Client: The target is a bacterial VOC domain-containing protein.

Target sequence: MAIVLDHTVLPARDHEGSARFFAEVMGLRYEGPDRHFAPVRVNSALTLDFIRSEQPIEGHHLAFRVDDAEFAGILRRLQAKSIPYGDDPRTPDNLKTSHPLAAQGLYFVDPNGHLFEVMTNP

Starting minibinder: MKVEIIGPKKGLLQIVIEYKGYRFRVTVSKFGNWLFFLIIDLKTKELLRYNDDNKSYPYFLDDYRDLSDEEIQEIVSVAREAYREVFEDAR

Here is the predicted structure of the unmutated complex.
């Protein structure tokens, strides 16, 4: 049996709105709250649980490996919704898509300050 | 504050604000009913601020201790007004 990351928790000012934002950009589904969490299933193994926080939120950095079709869809939705993205974690607003370790990559920031990285295979 | 609009680009606004020797790029965007801001120091490339409606808890790196919370909120206010003039008052 291998160790599998089953879920991780992301703090959010508006946890359901944050789940909708993430799901919409990534092409995933948000199907409503589960107790205190707004969960988004990323794949067959991983769920992201957004939880409401009234305290200061430190941004988390999560990176996702995707295929070419998923990347194109994510980029299209970022552009259609006028959400800033970039090719460097320190300038996620330069509207470029490149990555030193992948064929393509991008970063975007959610309203809580979480940095999401999306990259294809080299 | 000295403000330069670098322009709307694909539905978002980017401006440069010069203040107290800093040069910040502020990118303003809207998602649903959220208006949020990315503030990037153009010299250090540090990302400082994320959300206009994160009403309670801005976090800044130690390198910006000479900017008060009120000064940061004024930078945000300038960027917000610029966004509204470009996207909410445009024809």
């Amino acid at each position: 049996m291998a160790i599998v990351l089953d879920h991780t928790v992301l703090p959010a000012r508006d946890h359901e709105g944050s789940a909708r934002f993430f799901a919409e950009v990534m092409g995933l589904r948000y199907e409503g709250p589960d107790r205190h969490f707004a969960p988004v299933r990323v794949n067959s193994a991983l769920t992201l649980d957004f939880i409401r926080s009234e305290q200061p939120i430190e941004g988390h950095h999560l990176a996702f490996r995707v295929d070419d079709a998923e990347f194109a869809g994510i980029l299209r939705r970022l552009q259609a919704k006028s959400i800033p993205y970039g090719d460097d974690p320190r300038t996620p607003d330069n509207l470029k898509t490149s990555h030193p370790l992948a064929a393509q990559g991008l970063y975007f920031v959610d309203p809580n300050g979480h940095l999401f990285e999306v990259m294809t295979n080299p | 504050m000295k403000v330069e609009i670098i322009g709307p680009k694909k539905g978002l606004l980017q401006i440069v604000i010069e203040y107290k020797g800093y040069r910040f790029r502020v990118t303003v965007s809207k998602f649903g009913n959220w208006l949020f801001f990315l503030i990037i120091d153009l010299k250090t490339k540090e990302l400082l601020r994320y959300n206009d409606d994160n009403k309670s808890y801005p976090y800044f790196l130690d390198d910006y201790r000479d900017l008060s919370d009120e000064e940061i909120q004024e930078i945000v206010s300038v960027a917000r007004e610029a966004y509204r003039e470009v996207f909410e008052d445009a024809r």

Consultant: The structures and binding changes discussed here are all computed predictions, with nothing measured in a lab.

Client: The first round changes the binder's phenylalanine 31 to glutamate and asparagine 54 to leucine. What happens?

Consultant: Predicted binding is weaker, so the starting design remains the baseline, the best so far on which each round builds. Phe31, on the binder's third strand, rests against the target's Phe21, Lys81 and Ile83. Glu31 keeps only Phe21, and binder Trp34 loses its contacts too. In a loop, Leu54 gives up a faint touch on target Arg13. A charge probably suits the largely nonpolar patch around Phe21 poorly, though the swaps aren't tested separately.

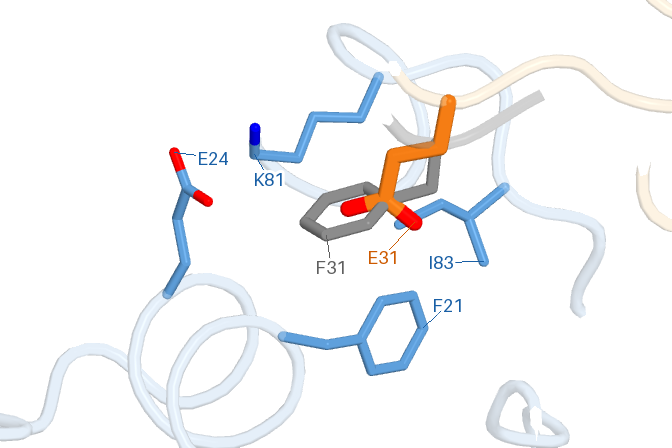
Phenylalanine 31 to glutamate, with the old side chain gray, the new one orange, and target Phe21, Glu24, Lys81 and Ile83 blue. Throughout, dashed lines are the polar contacts of just the one model drawn; the text goes by what most predictions agree on, which may be fewer bonds.

Client: What about phenylalanine 36 to tryptophan with tyrosine 57 to proline?

Consultant: Predicted binding is about the same, and the baseline stays. On the fourth strand, Trp36 keeps target Pro111 and adds Pro84. In the binder's loop, Pro57 loses the tyrosine's packing and hydrogen bond with target Glu54 and only grazes Arg13. Gains and losses may cancel.

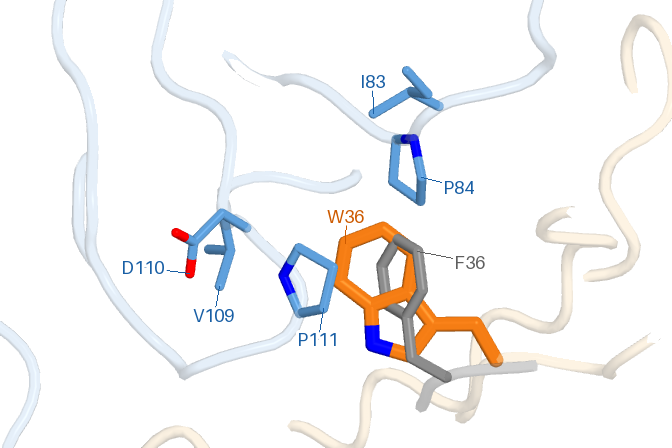
Phenylalanine 36 to tryptophan, beside target Pro84, Val109 and Pro111.

Client: And leucine 12 to lysine with isoleucine 40 to valine?

Consultant: That design is a far poorer predicted binder and is dropped. In the baseline, Leu12 on the second strand lies against target Pro84, and Ile40 on the fourth meets target Thr91. The variant cannot be placed reliably, so its contacts are unknown. Burying a charge against the proline ring is one plausible cause.

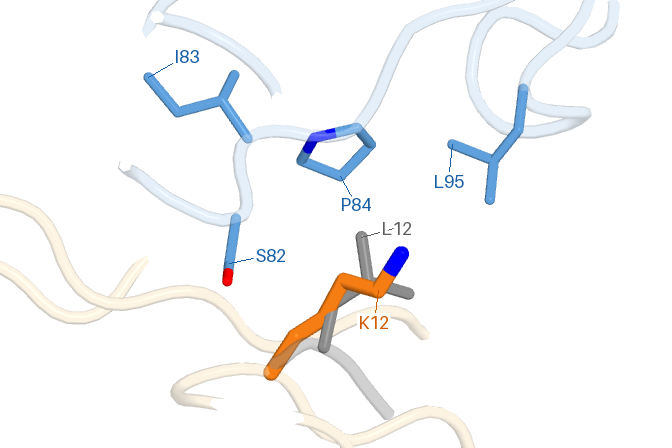
Leucine 12 to lysine, with target Ser82, Pro84 and Leu95.

Client: How do lysine 9 to isoleucine and tyrosine 59 to tryptophan fare?

Consultant: The pair is predicted to be harmless, but no improvement, so it isn't kept. Ile9, on the first strand, loosens the contact with target Leu95. Loop residue 59 goes from brushing target Ile57 to lying against Gly59, His61 and Leu115, which brings no net benefit here.

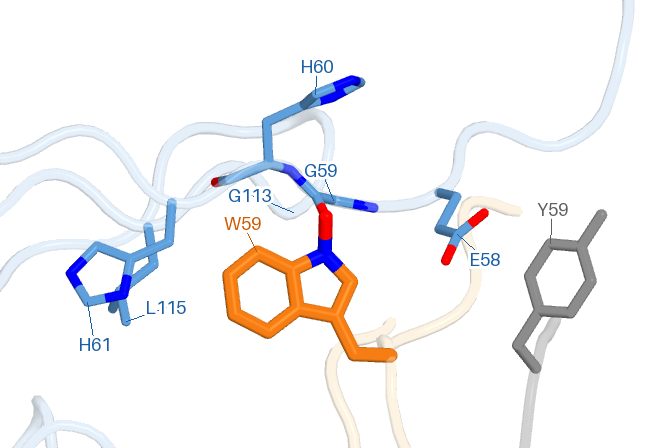
Tyrosine 59 to tryptophan near target Gly59, His61 and Leu115, with the old binder laid onto the new pose.

Client: Next, leucine 12 to methionine and tryptophan 34 to phenylalanine?

Consultant: Predicted binding hardly changes, and the baseline stands. Met12 keeps target Pro84 and reaches Ser82 and Leu95, suggesting that another nonpolar chain fits there. On the fourth strand, Phe34 loses the tryptophan's hold on target Asp14, Gly17 and Pro111. Either those contacts matter little or the methionine makes up for them.

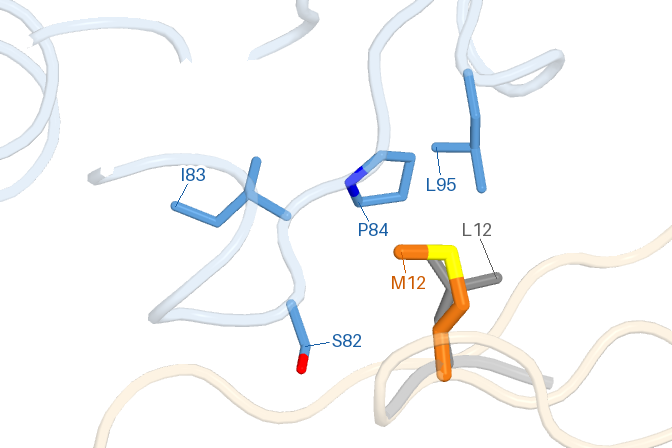
Leucine 12 to methionine, alongside target Ser82, Pro84 and Leu95.

Client: What comes of glycine 11 to phenylalanine with lysine 45 to leucine?

Consultant: This version is predicted to bind more weakly and is set aside. The contacts don't explain it: loop position 11 still skims target Ser82, and position 45, on the fifth strand, still meets target Arg90. Glycine allows backbone shapes that other residues resist, so the loop may need it.

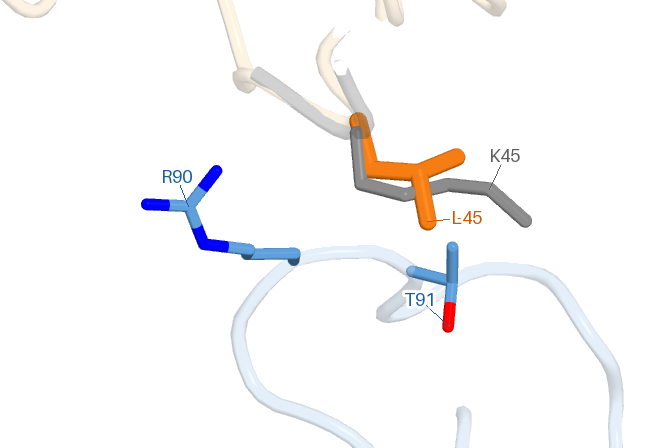
Lysine 45 to leucine, next to target Arg90 and Thr91.

Client: And leucine 12 to isoleucine with threonine 27 to arginine?

Consultant: Predicted binding is much weaker, so neither swap stays. The baseline's Thr27, on the third strand, sits against target Pro84 and Asp93 and hydrogen-bonds to the aspartate. No trustworthy arrangement emerges for the variant. Arginine could pair with an aspartate but may be too long here, and isoleucine's branching could also disturb the fit at Pro84.

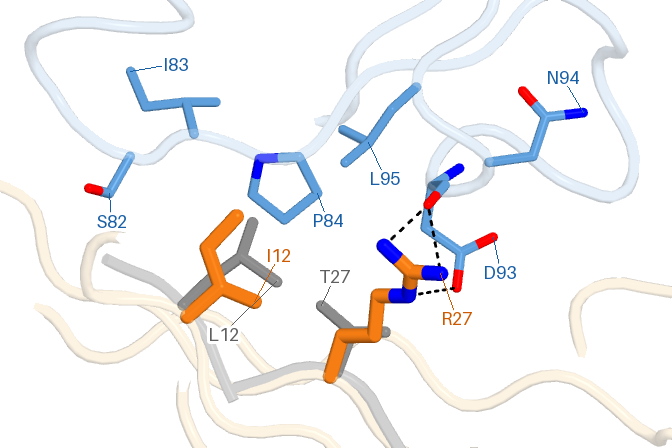
Threonine 27 to arginine and leucine 12 to isoleucine, with target Pro84, Asp93 and Leu95.

Client: What about phenylalanine 36 to leucine and tyrosine 50 to tryptophan?

Consultant: It is an equally good predicted binder, which leaves the baseline in place. Leu36 only skims target Pro111 and its surroundings, while binder Leu38 picks up target Pro92. Position 50, on the fifth strand, makes no lasting contact either way. A ring at 36 seems dispensable.

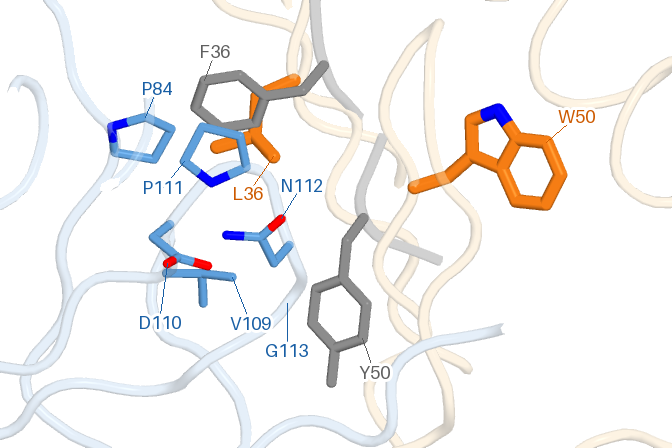
Phenylalanine 36 to leucine and tyrosine 50 to tryptophan, with target Pro84, Val109 and Pro111.

Client: How does phenylalanine 31 to leucine go with asparagine 54 to lysine?

Consultant: Together they are predicted to be harmless, without earning a place. Leu31 touches target Phe21 and Ile83 more lightly than the ring does, and Lys54 lies against target Arg13 despite their like charges. Set beside the glutamate result, this suggests that position 31 tolerates a smaller side chain better than a charged one.

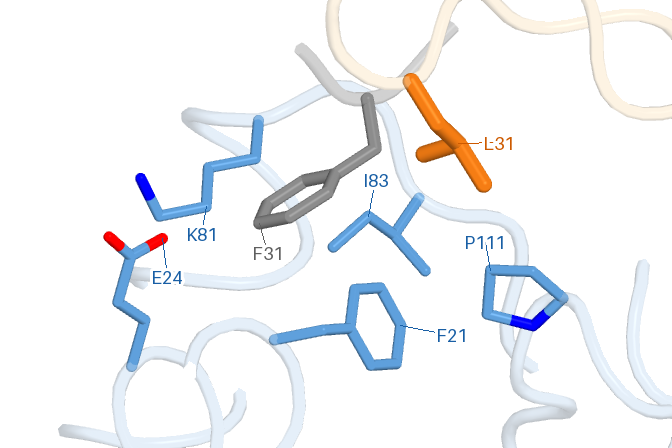
Phenylalanine 31 to leucine, near target Phe21, Ile83 and Pro111.

Client: Next, lysine 10 to glutamate and asparagine 51 to leucine?

Consultant: Predicted binding is stronger, and both swaps enter the baseline. Loop residue Glu10 keeps the backbone hydrogen bond to target Ser82, adds a hydrogen bond to Tyr85 and leans on Leu95. On the fifth strand, Leu51 loses the asparagine's hydrogen bond to the backbone of target Pro111 but still packs there, and leucine suits a nonpolar ring. Either swap could be responsible.

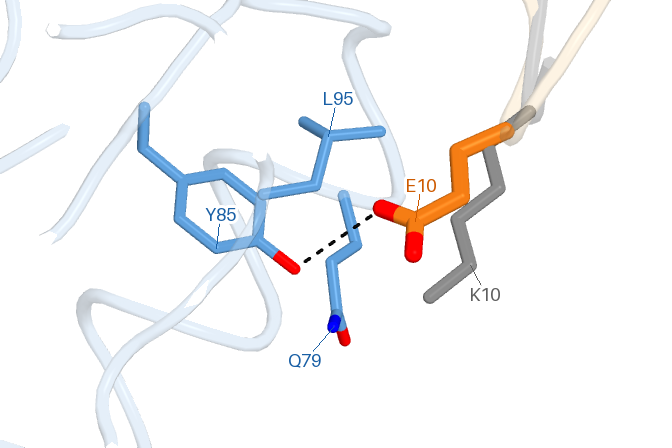
Lysine 10 to glutamate, with target Gln79, Tyr85 and Leu95.

Client: From there, what about glutamate 10 to leucine and lysine 55 to tyrosine?

Consultant: Predicted binding holds level, so the baseline is unchanged. Leu10 loses the bond to target Tyr85 but retains Leu95 and the backbone bond to Ser82. Loop residue Tyr55 meets target Arg13 more fully than the lysine does. The Tyr85 bond looks optional, unless that new packing compensates.

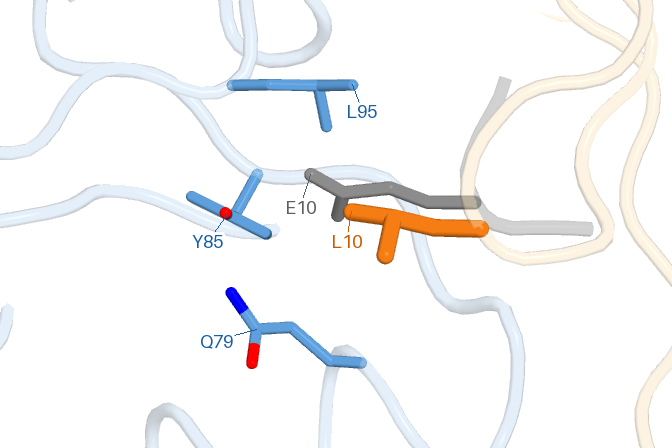
Glutamate 10 to leucine, beside target Gln79, Tyr85 and Leu95.

Client: And phenylalanine 31 to tyrosine with arginine 49 to valine?

Consultant: This design is predicted to bind more tightly and becomes the baseline. Tyr31 keeps the ring against target Phe21 and Ile83, adds Lys81 and Glu24, and hydrogen-bonds to that glutamate. On the fifth strand, position 49 trades target Gly113 for Pro111. Binder Ser29 also gains a bond to the backbone of target Ser82. Tyrosine plausibly suits a nonpolar patch with a polar rim, though the valine may contribute as well.

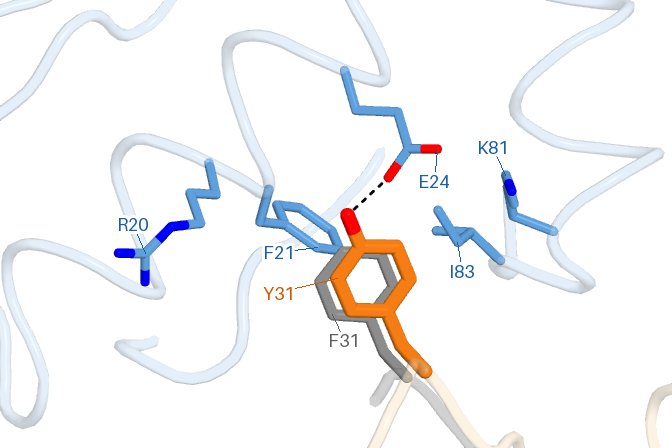
Phenylalanine 31 to tyrosine, with target Phe21, Glu24, Lys81 and Ile83.

Client: What do glutamate 10 to tryptophan and glutamate 46 to glycine do?

Consultant: They leave predicted binding much as it is and aren't adopted. Trp10 spreads over target Gln79, Tyr85 and Leu95, giving up the Tyr85 hydrogen bond, while position 46 on the fifth strand still just brushes target Arg90. Every residue tried at 10 keeps the backbone bond to target Ser82, which may explain the tolerance.

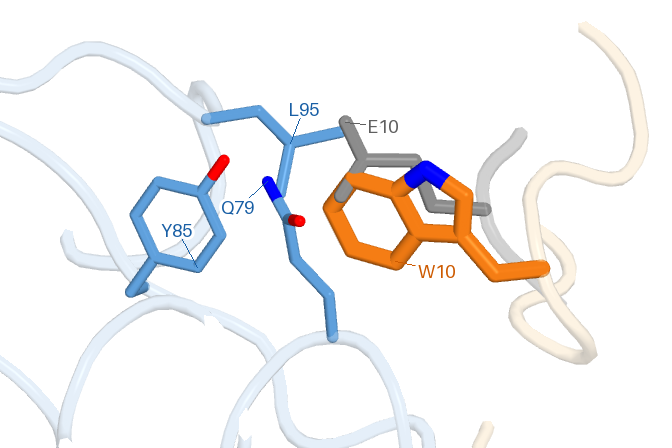
Glutamate 10 to tryptophan, near target Gln79, Tyr85 and Leu95.

Client: How about leucine 51 to isoleucine and proline 58 to threonine?

Consultant: The variant is predicted to bind about as tightly, so the baseline holds. Ile51 covers target Pro111 as leucine does, in keeping with their similar chemistry. Loop position 58 exchanges glancing contacts with target Gly59 and Gly113 for one with Arg13.

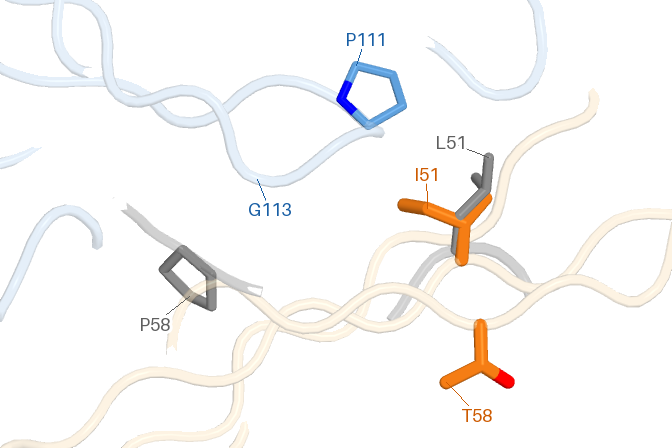
Leucine 51 to isoleucine and proline 58 to threonine, with target Pro111 and Gly113.

Client: And lysine 45 to proline with phenylalanine 60 to methionine?

Consultant: These swaps are predicted to be harmless, though neither is carried forward. Pro45 has only a light touch on target Arg90, loop residue Met60 loses the phenylalanine's contact with target Pro89, and binder Ser29 loses its bond to target Ser82. Those contacts apparently contribute little.

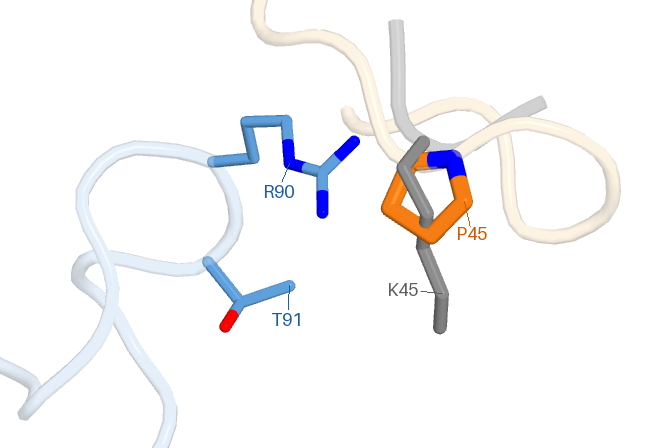
Lysine 45 to proline, beside target Arg90 and Thr91.

Client: What happens with leucine 12 to glutamate and tyrosine 59 to phenylalanine?

Consultant: The pair is predicted to be very harmful and is discarded. In this baseline, Leu12 nestles against target Ser82, Pro84 and Leu95, whereas Glu12 scarcely reaches the first two. Binder Gln14 also loses its bond to the backbone of target Asp93. Tyr59 lies along target Gly59, His60 and His61 and shares a backbone hydrogen bond with Gly113, while Phe59 makes only faint contacts. Both swaps may hurt, but both charges tried at 12 now accompany a large loss.

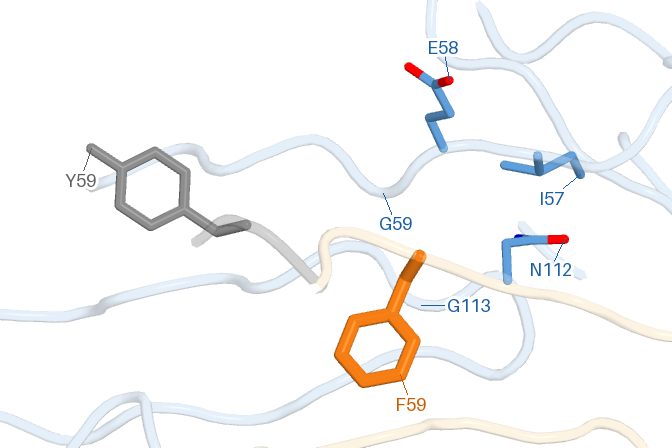
Tyrosine 59 to phenylalanine near target Ile57, Gly59 and Gly113, with the old binder superimposed on the new pose.

Client: Next, lysine 55 to proline and phenylalanine 60 to lysine?

Consultant: That makes a better predicted binder, and both swaps join the baseline. Pro55 loses a backbone hydrogen bond to target Arg13, and Lys60 leaves target Pro89 and merely grazes Arg13, so the local contacts don't explain the gain. The binder shifts, however. Its Tyr31 leaves target Glu24, bonds to the backbone of Gly17 and meets Pro111, while its Leu38 reaches target Asp93. A reshaped loop may favor this new seating.

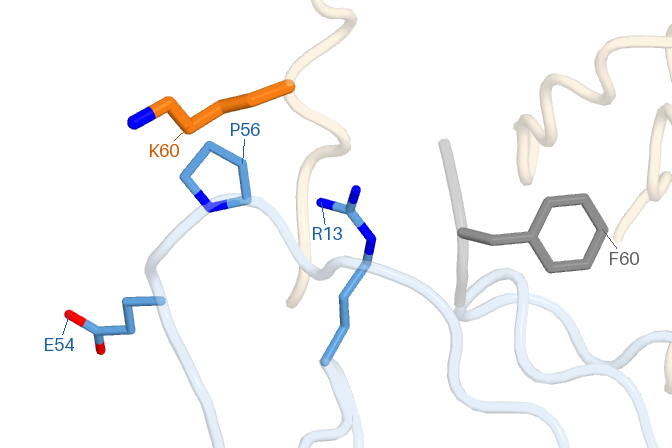
Phenylalanine 60 to lysine with target Arg13, Glu54 and Pro56, the old binder overlaid on the new pose.

Client: And glycine 11 to asparagine with threonine 27 to serine?

Consultant: Predicted binding is far weaker, and the baseline stays. Ser27 still meets target Pro84 but loses both the packing and the hydrogen bond at Asp93. Threonine's methyl group may hold its hydroxyl in position. Asn11 skims target Ser82 just as glycine does, yet both replacements of that glycine come with losses, so the blame may be shared.

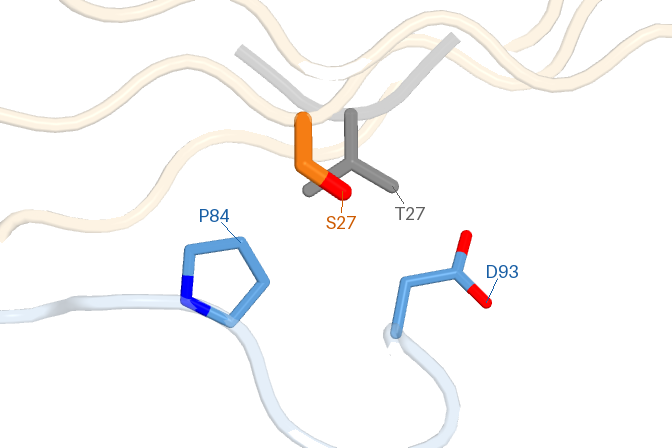
Threonine 27 to serine, with target Pro84 and Asp93.

Client: Which design is best overall?

Consultant: The one combining lysine 10 to glutamate, phenylalanine 31 to tyrosine, arginine 49 to valine, asparagine 51 to leucine, lysine 55 to proline and phenylalanine 60 to lysine. It is predicted to bind far more tightly than the start, and its interface is modelled with confidence.

Its sequence: MKVEIIGPKEGLLQIVIEYKGYRFRVTVSKYGNWLFFLIIDLKTKELLVYLDDNPSYPYKLDDYRDLSDEEIQEIVSVAREAYREVFEDAR

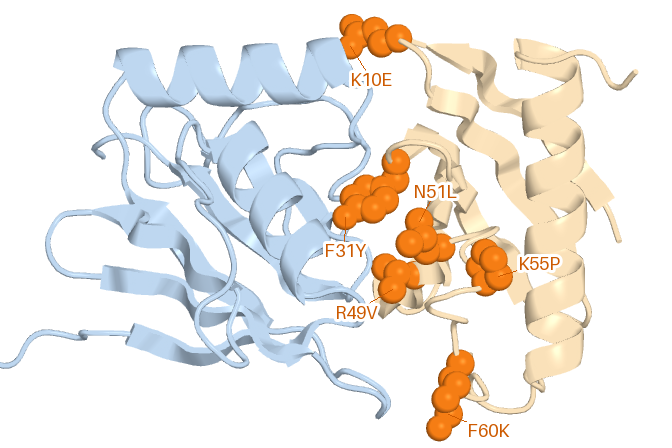
The whole final complex, with the target pale blue, the binder pale orange and the side chains that differ from the start as orange spheres.

Client: So what does this target want from a binder?

Consultant: The predictions favor strands that cover the target's Pro84, Asp93 and Pro111, although paired swaps make each position's role an inference. At target Pro84, they favor a nonpolar leucine or methionine in binder position 12, with Gly11 kept beside it. Target Asp93 takes polar partners: a hydrogen bond from binder Thr27, a salt bridge from Arg25 and a bond to its backbone from Gln14, the latter two never varied.

Against target Phe21, binder position 31 does best with tyrosine, while phenylalanine and leucine serve. Around target Pro111 and Gly113, the favored design has nonpolar residues at binder positions 36, 49 and 51. Binder position 10 accepts varied side chains, and Pro55 with Lys60 is favored, perhaps indirectly.

The predictions argue against a charge at binder position 12, glutamate at 31, and replacing Gly11 or Thr27. They also show no net reward in the rounds where a larger ring adds contact at 10, 36 or 59.